# Reshaping a minibinder against a DUF433 domain-containing protein

The target is a bacterial DUF433 domain-containing protein.

Target sequence: MSAVETYVRNDEHGVMRVGSTRVMLDSVVAAFQRGDSPESILQQYPSLSLEAVYGAITYYLAHRDEVDDYLRRQEQVWDEERARNADKPDPVTERLRLLKQARDRAG

Starting binder: SEYEKEVKALLKQLVNNVEKIPFIAETPKEYGKLLLKVIEGEEEEEEEEELEAMSPEARELFQNLVKKLKEIMNDPEDKELFISILKEIIEEQ

Here is the predicted structure of the unmutated complex.
Amino acid sequence: MSAVETYVRNDEHGVMRVGSTRVMLDSVVAAFQRGDSPESILQQYPSLSLEAVYGAITYYLAHRDEVDDYLRRQEQVWDEERARNADKPDPVTERLRLLKQARDRAG
Amino acid sequence: SEYEKEVKALLKQLVNNVEKIPFIAETPKEYGKLLLKVIEGEEEEEEEEELEAMSPEARELFQNLVKKLKEIMNDPEDKELFISILKEIIEEQ
């Protein structure tokens, strides 16, 4: 195993995370693709070290096809959640608000 | 009461959606604990690390959720009720 493999781990749910932190690889790669410097990325995710930021970027560059496929699947999860909520006229928080209003009116 | 049962059902639905938003927490129990601590205003180092590890999109979704919940439980009695129900849901996980 090369040293770069130690900067990215898969958690128990299949999420790629940076080193021993809970920061997702997704976050670092997105910032890198926007052109953010490693120092800017560190400011956004202060639990990382600068070494971990460079390591995550190096991992991505060394495993582009795998990481790009992974990121596509993760984006699909978010797309499904947004679509599910767009079809519902009353999200959970709205149903809670209406429930409380009904109670307050009765009392 | 019937109100309390309905609130619990809705909060349980909210907590159990963590698998549809995988970037916030690893389990419904972890998600519920984070939500409880943020609602109570008692975030510790672990919760702050979790919040800092979220992507901007996930953080915005979570912060909007917290804002809406706080507007609903705007008096001390509702806040205490919601907190007690969340604790029950977390213990059942």
């Amino acid at each position: 195993m090369s040293a770069v493999e130690t900067y990215v781990r898969n958690d128990e749910h299949g999420v790629m995370r940076v080193g021993s932190t809970r920061v997702m690889l997704d976050s670092v790669v997105a910032a890198f693709q926007r052109g953010d410097s490693p120092e800017s990325i560190l400011q956004q995710y202060p639990s990382l070290s600068l070494e971990a930021v460079y390591g995550a970027i190096t991992y991505y560059l060394a495993h582009r096809d795998e990481v790009d496929d992974y990121l596509r699947r993760q984006e699909q999860v978010w797309d499904e959640e947004r679509a599910r909520n767009a079809d519902k006229p009353d999200p959970v928080t709205e149903r809670l608000r209406l429930l409380k209003q009904a109670r307050d009116r009765a009392g | 009461s019937e109100y309390e049962k309905e609130v619990k059902a809705l909060l349980k639905q909210l907590v159990n959606n963590v698998e549809k938003i995988p970037f916030i927490a690893e389990t419904p129990k972890e998600y519920g604990k984070l939500l409880l601590k943020v609602i109570e205003g008692e975030e510790e180092e672990e919760e702050e690390e979790e919040l800092e590890a979220m992507s901007p999109e996930a953080r915005e979704l979570f912060q909007n959720l917290v804002k809406k919940l706080k507007e609903i439980m705007n008096d001390p009695e509702d806040k205490e009720l919601f907190i007690s129900i969340l604790k029950e849901i977390i213990e059942e996980q």

Every structure and outcome here reflects how a prediction model sees the interface, and none is a laboratory measurement.

## Round 1

F to K at position 23 and E to L at position 26, both in a binder loop, give predicted binding on par with the starting design, which remains the baseline.

Lysine keeps the phenylalanine's contacts with target M24, Q74 and W78, presumably through its long carbon chain, but misses V15. At position 26, a backbone hydrogen bond to target H13 gives way to a glancing contact with R22.

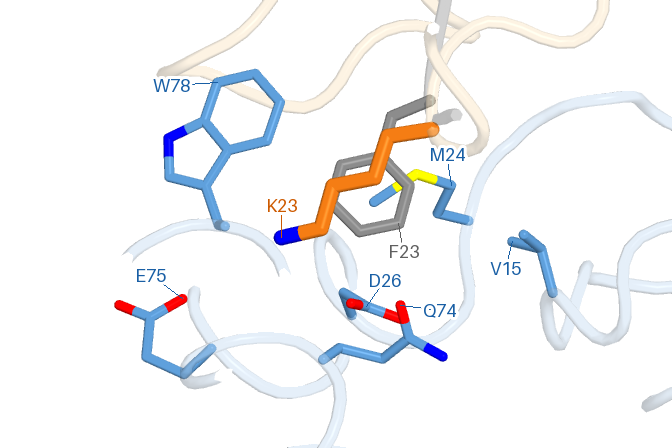
F to K at position 23, with the old side chain gray, the new one orange, and target residues including M24, Q74 and W78 blue. In every panel, a dashed line is a polar contact in that particular model; a bond that most other predictions lack is treated as absent in the text.

## Round 2

In helix 1 and the following loop, L to A at position 14 and I to Y at position 24 greatly strengthen predicted binding. Both enter the baseline.

The smaller alanine still rests against target V92, and neither residue at position 24 holds a steady target contact. Elsewhere, binder R59 now lies against target Y45 and hydrogen-bonds to it. The pair may help the binder settle onto the target, but this round cannot apportion the credit.

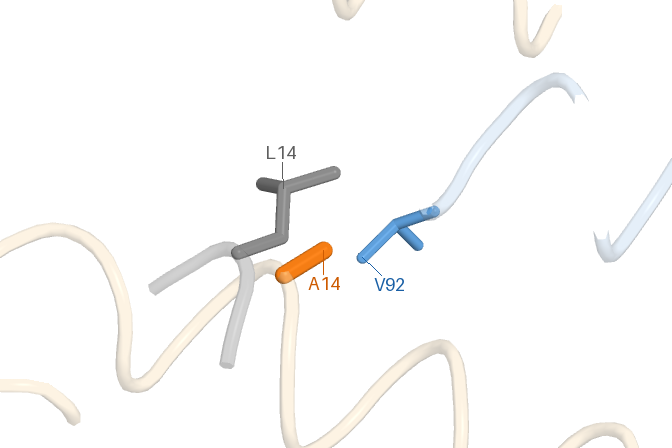
L to A at position 14, beside target V92.

## Round 3

K to L at position 68 and L to Q at position 69, in helix 4, likely disfavor complex formation strongly. The baseline stays.

Binder K68 lies against target T93, while L69 grazes target L96. The variant cannot be placed on the target with confidence, so its contacts are unknown. Exchanging polar and hydrophobic character at neighboring positions may upset how the helix packs.

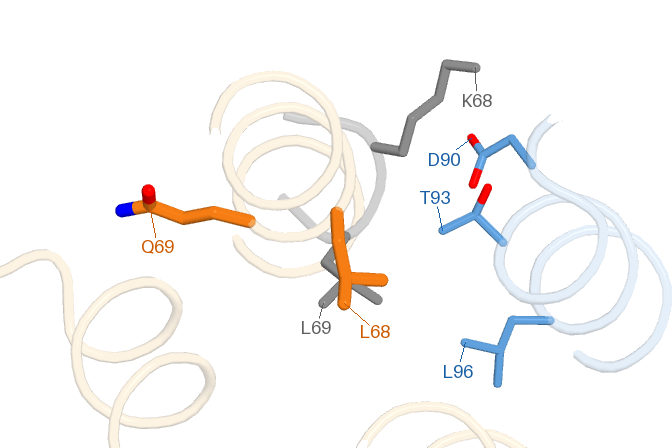
K to L at position 68 and L to Q at position 69, overlaid on the earlier pose near target D90, T93 and L96.

## Round 4

E to F at position 57, in helix 4, likely makes a far poorer binder than the baseline and is discarded.

The glutamate leans on target W78, whereas phenylalanine meets E81, R82 and N85. Binder S55 and P56 gain contact with W78, but I21, P22 and F23 lose it. The new ring appears to find its partners at the expense of the loop's hold on the tryptophan.

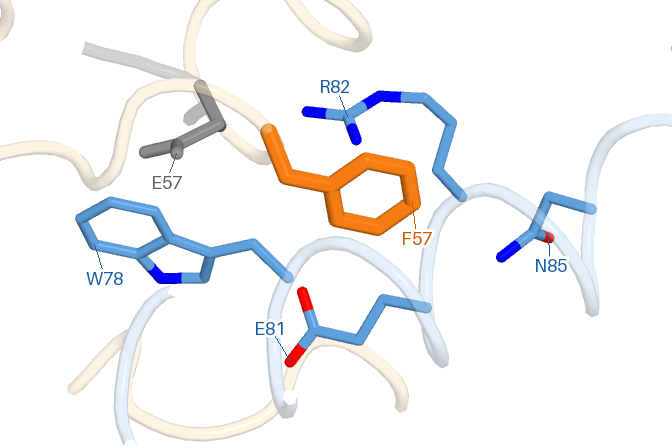
E to F at position 57, with target W78, E81, R82 and N85.

## Round 5

In helix 1 and the following loop, E to W at position 6 and F to E at position 23 sharply weaken predicted binding. Neither is kept.

In the baseline, E6 touches target L99, and F23 nestles among target V15, Q74, V77 and W78. No reliable arrangement emerges for the variant. A carboxylate is plausibly costly in that largely hydrophobic patch, though the bulky tryptophan could also contribute.

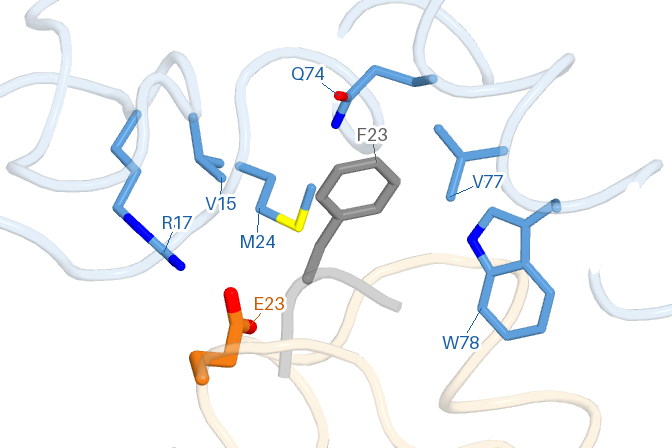
F to E at position 23, overlaid on the earlier pose near target V15, Q74, V77 and W78.

## Round 6

A to V at position 58, in helix 4, likely disfavors complex formation, so alanine stays.

Both side chains touch target W78. With valine, binder P56 loses target D26, while binder E52 gains target P46. Valine branches close to the backbone and suits helices less well than alanine, so it may nudge this segment out of place.

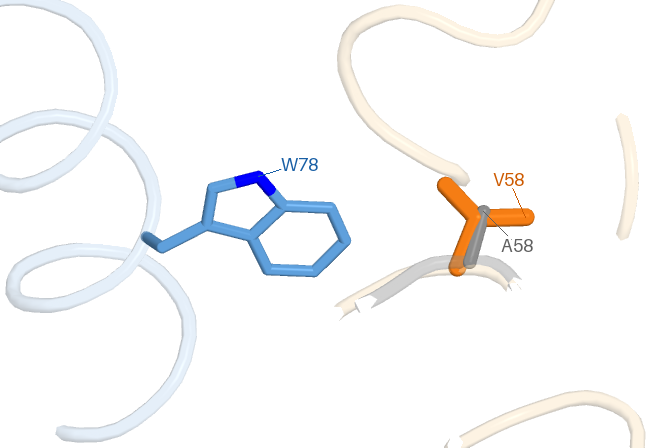
A to V at position 58, beside target W78.

## Round 7

A to G at position 53, in helix 3, is expected to give a much poorer binder and is set aside.

Alanine sits against target R22, and with glycine the binder's placement becomes uncertain. Losing the methyl group removes packing surface and loosens the backbone, either of which could account for the drop.

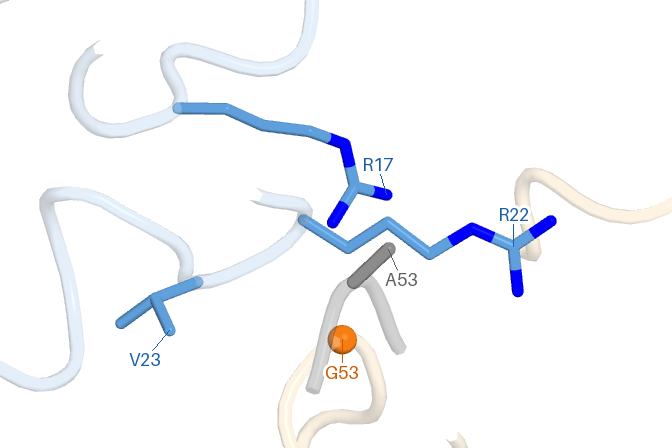
A to G at position 53, with target R17, R22 and V23.

## Round 8

In the loop after helix 1, E to D at position 26 weakens modelled binding. The baseline keeps its glutamate.

Both acids form a salt bridge with target R22, and binder E52 even gains contact with target P46, so the contacts do not explain the loss. The shorter aspartate may reach the arginine with less favorable geometry.

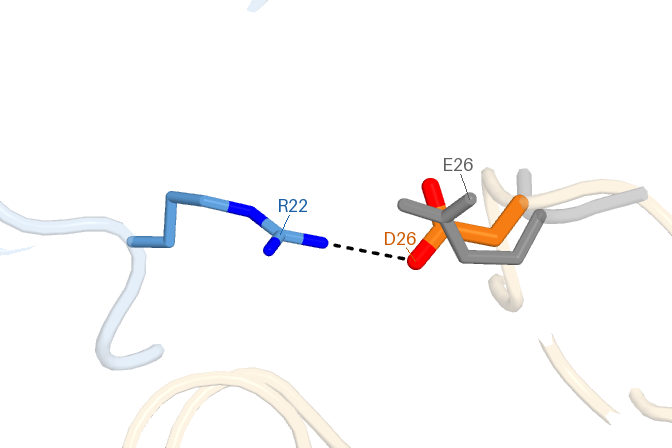
E to D at position 26, beside target R22.

## Round 9

E to I at position 48, in helix 3, likely favors complex formation and joins the baseline.

The glutamate has no lasting target contact, and isoleucine only brushes target P46. Further off, binder L11 now meets target L96, and binder E52 meets target S47. The benefit may be indirect: removing a charge from this glutamate-rich stretch could ease repulsion within the helix and help position its neighbors.

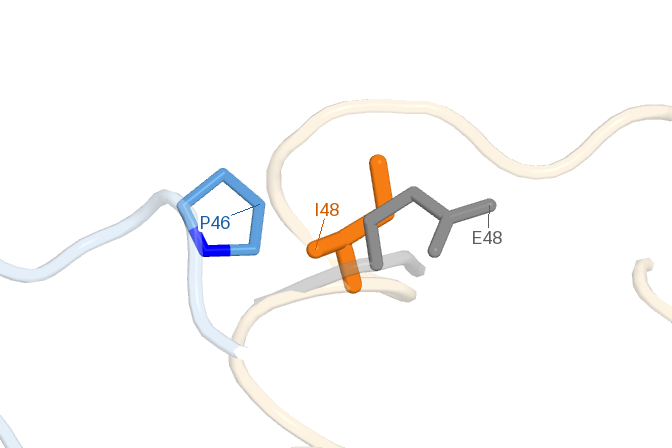
E to I at position 48, near target P46.

## Round 10

Y to V at position 24, in the loop after helix 1, likely yields a poorer binder than the baseline. Tyrosine stays.

Neither residue steadily touches the target. Yet with valine, binder E50 loses its salt bridge to target R22, and binder R59 loses its hydrogen bonds to target S27 and Y45. The large ring may support the binder's own structure, keeping other side chains within reach of their partners.

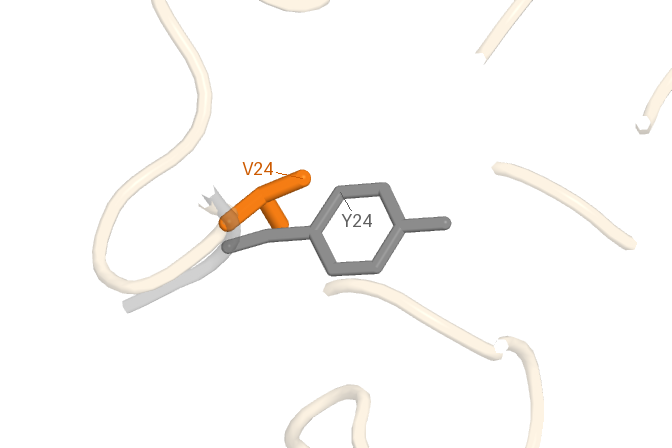
Y to V at position 24, with no target residue near enough to show.

## Round 11

In the loop between helices 3 and 4, S to P at position 55 weakens predicted binding and is dropped.

Either residue contacts target M24. Binder E52 trades target V23 for P46, and binder I72 gains packing against target K100. However, the salt bridge from binder E26 to target R22 disappears, as does the hydrogen bond from binder R59 to target S27. Proline's rigid backbone may redirect the turn enough to disturb these polar pairings.

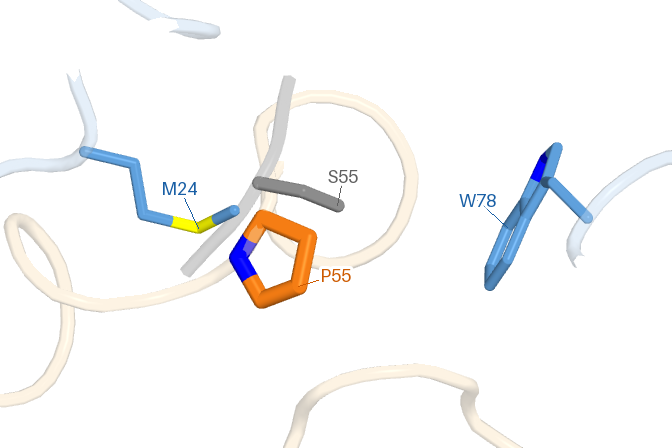
S to P at position 55, with target M24 and W78.

## Round 12

N to F at position 17, in helix 1, and I to Y at position 72, in helix 4, likely disfavor complex formation by a wide margin. The baseline stands.

N17 skims target V92, while phenylalanine finds no steady partner. I72 fits against target T93, L96 and R97, with a backbone hydrogen bond to K100; tyrosine only rests against L96 and K100. Binder Y3, L11 and Q13 also lose contacts, suggesting that added bulk at one or both sites displaces helix 1.

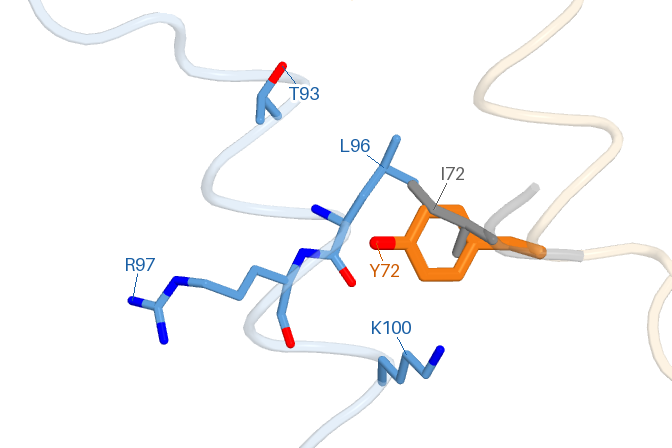
I to Y at position 72, with target T93, L96, R97 and K100.

## Round 13

A to L at position 14, in helix 1, and E to L at position 50, in helix 3, likely make a far poorer binder. Neither is carried forward.

L14 still touches target V92, while L50 replaces a salt bridge to target R22 with simple packing. The binder shifts: its L11, I21 and P22 lose target L96, W78 and V77, respectively. Its E26 now pairs with target R9 and makes a backbone hydrogen bond to H13, but approaches the like-charged D11. Either the extra bulk or the lost charge could drive the move.

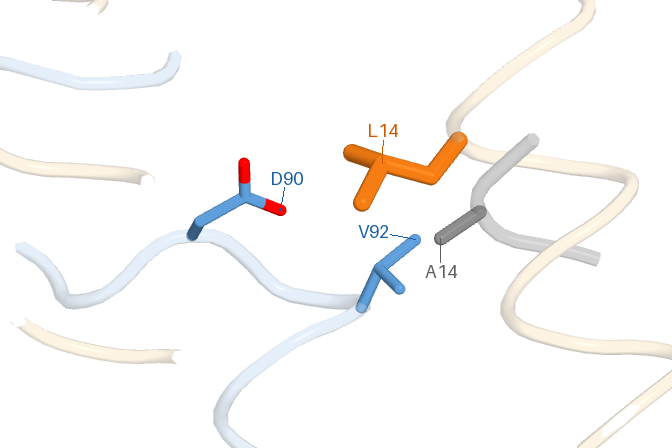
A to L at position 14, with target D90 and V92.

## Round 14

In helix 3, A to G at position 53, now tried on the baseline containing I48, greatly weakens predicted binding. Alanine is retained.

Glycine preserves the backbone hydrogen bond to target R17 but loses the packing against R22. Far away, binder L11, Q13 and A14 lose contacts with target L96, R95 and V92. Together with round 7, this suggests that the alanine helps seat the whole binder.

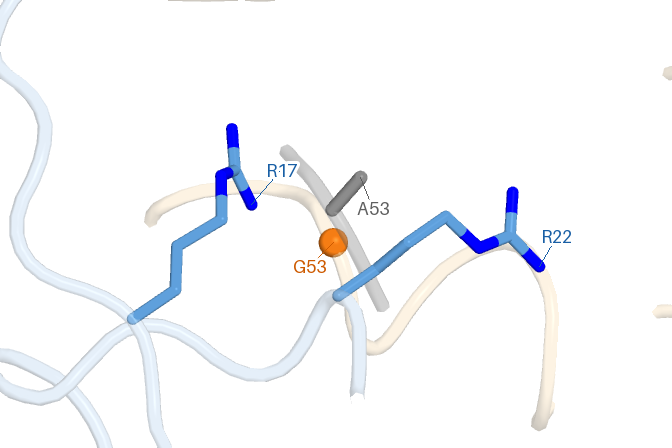
A to G at position 53, with target R17 and R22.

## Round 15

E to L at position 50, in helix 3, and L to I at position 61, in helix 4, likely leave complex formation about as it is. The baseline is unchanged.

Isoleucine keeps the contact with target W78, while position 50 goes from a salt bridge with target R22 to a faint touch. Binder A53 and R59 lose hydrogen bonds, and binder F23 gains target M24. Since L50 is tolerated here, leucine at position 14 becomes the likelier culprit in round 13, although it is not tested alone.

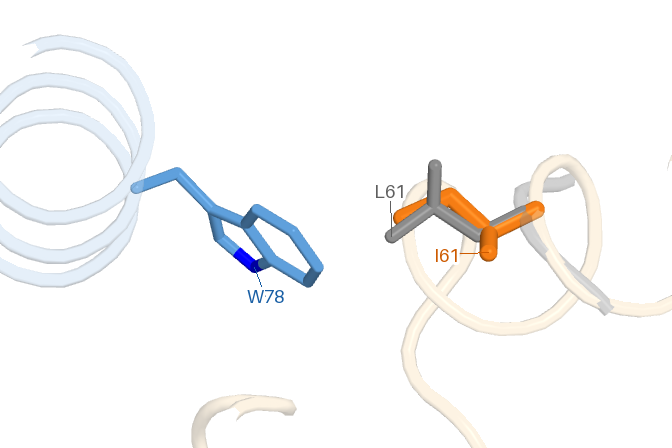
L to I at position 61, beside target W78.

## Round 16

Q to E at position 13, in helix 1, is predicted to bind on par with the baseline, which keeps glutamine.

Both residues lie against target V92, and the hydrogen bond to target R95 becomes a salt bridge. A charge pair need not improve on a neutral hydrogen bond, perhaps because stripping water from the charges offsets their attraction.

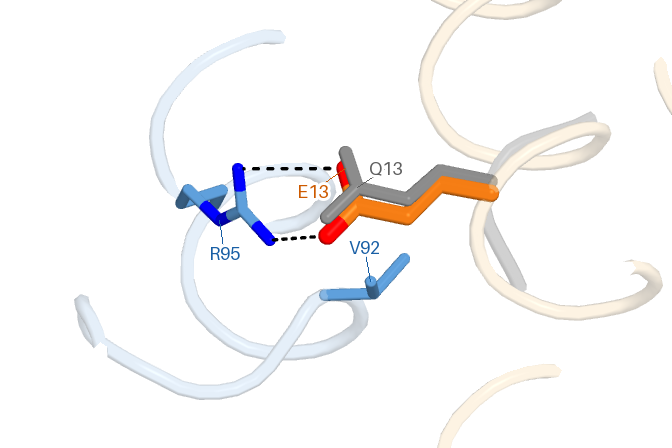
Q to E at position 13, with target V92 and R95.

## Round 17

In helices 3 and 4, E to Y at position 52 and P to L at position 56 severely weaken computed binding. Both are discarded.

E52 fits against target V23, Y45 and S47, hydrogen-bonding to the serine's side chain and backbone. P56 meets target D26 and S27. The variant has no dependable placement. Larger side chains may crowd this region or disrupt its hydrogen bonds, but their effects cannot be separated.

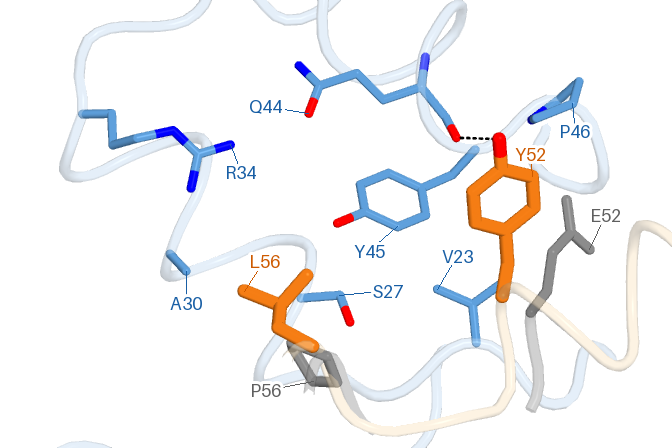
E to Y at position 52 and P to L at position 56, with target residues including V23, S27 and Y45.

## Round 18

A to L at position 53, in helix 3, likely disfavors complex formation heavily and is not adopted.

Alanine lies close enough to the target for a backbone hydrogen bond to R17 while touching R22. With leucine, the prediction settles on no trustworthy complex. Because glycine also fares badly, the site seems to need a side chain but have room for only a small one.

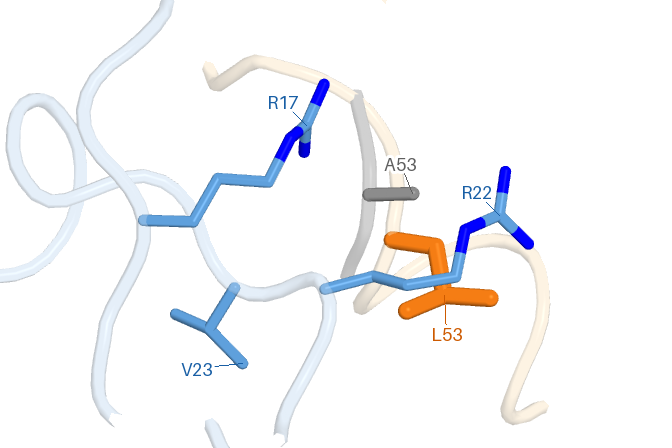
A to L at position 53, overlaid on the earlier pose near target R17, R22 and V23.

## Round 19

E to P at position 26, in the loop after helix 1, likely gives a poorer binder, so the baseline stays.

Proline gives up the salt bridge to target R22 and finds no stable substitute. Binder L10 gains target V92, but binder R59 loses a hydrogen bond to target S27 and packing against Y45, and binder D75 loses its salt bridge to target K100. Leucine is tolerated here in round 1, albeit in a different setting, so backbone restriction may matter alongside charge.

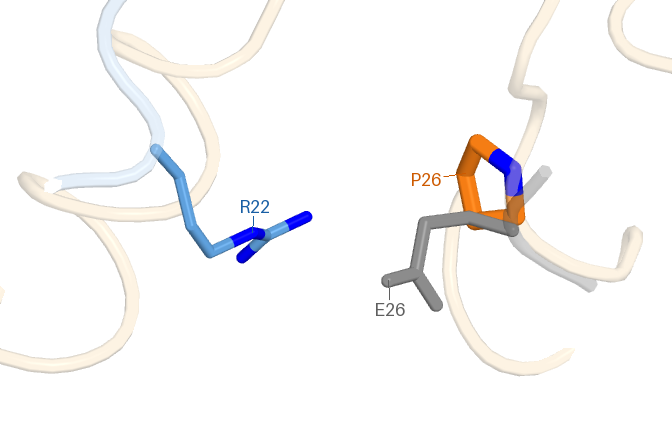
E to P at position 26, near target R22.

## The resulting design

The best design is the baseline from round 9, combining L to A at position 14, I to Y at position 24 and E to I at position 48. It is predicted to bind far better than the start, with a confidently modelled interface.

Final binder: SEYEKEVKALLKQAVNNVEKIPFYAETPKEYGKLLLKVIEGEEEEEEIEELEAMSPEARELFQNLVKKLKEIMNDPEDKELFISILKEIIEEQ

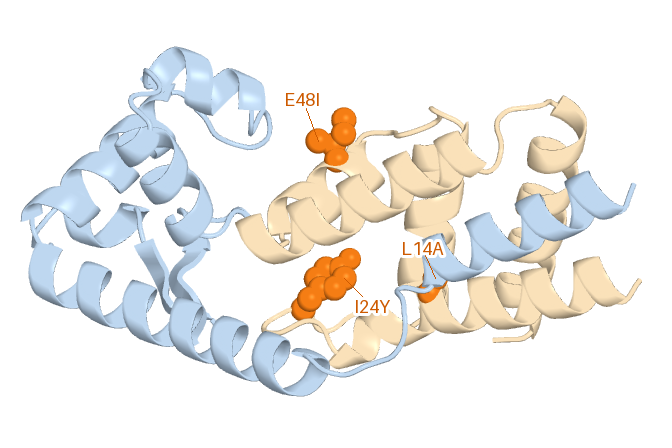
The final complex, with the target pale blue, the binder pale orange, and side chains that differ from the start as orange spheres.

## What this target wants from a binder

Along the target helix bearing V92, L96 and L99, the predictions favor a hydrophobic face, supplied by binder Y3, V7, L10, L11, I72 and F82, probably with a small residue at position 14. Binder D75 and D78 offer acids to target K100, and D78 also to R103. Either Q or E at position 13 suits target R95.

Around target W78, they favor nonpolar packing from binder I21, P22 and F23, a small A58, and L or I at position 61. Near target R22, they favor alanine at binder position 53 and glutamate at 26, while the acid at 50 appears more dispensable. Binder E52 and R59 supply hydrogen bonds to target S47, S27 and Y45. Binder Y24 and I48 are also preferred despite little or no direct contact.

The predictions argue against G or L at position 53, F at 57, V at 24 or 58, P at 26 or 55, and D at 26. The paired replacements that fare badly add less specific warnings about an acid at 23, extra bulk at 52, 56 or 72, and reversed polarity at 68 and 69.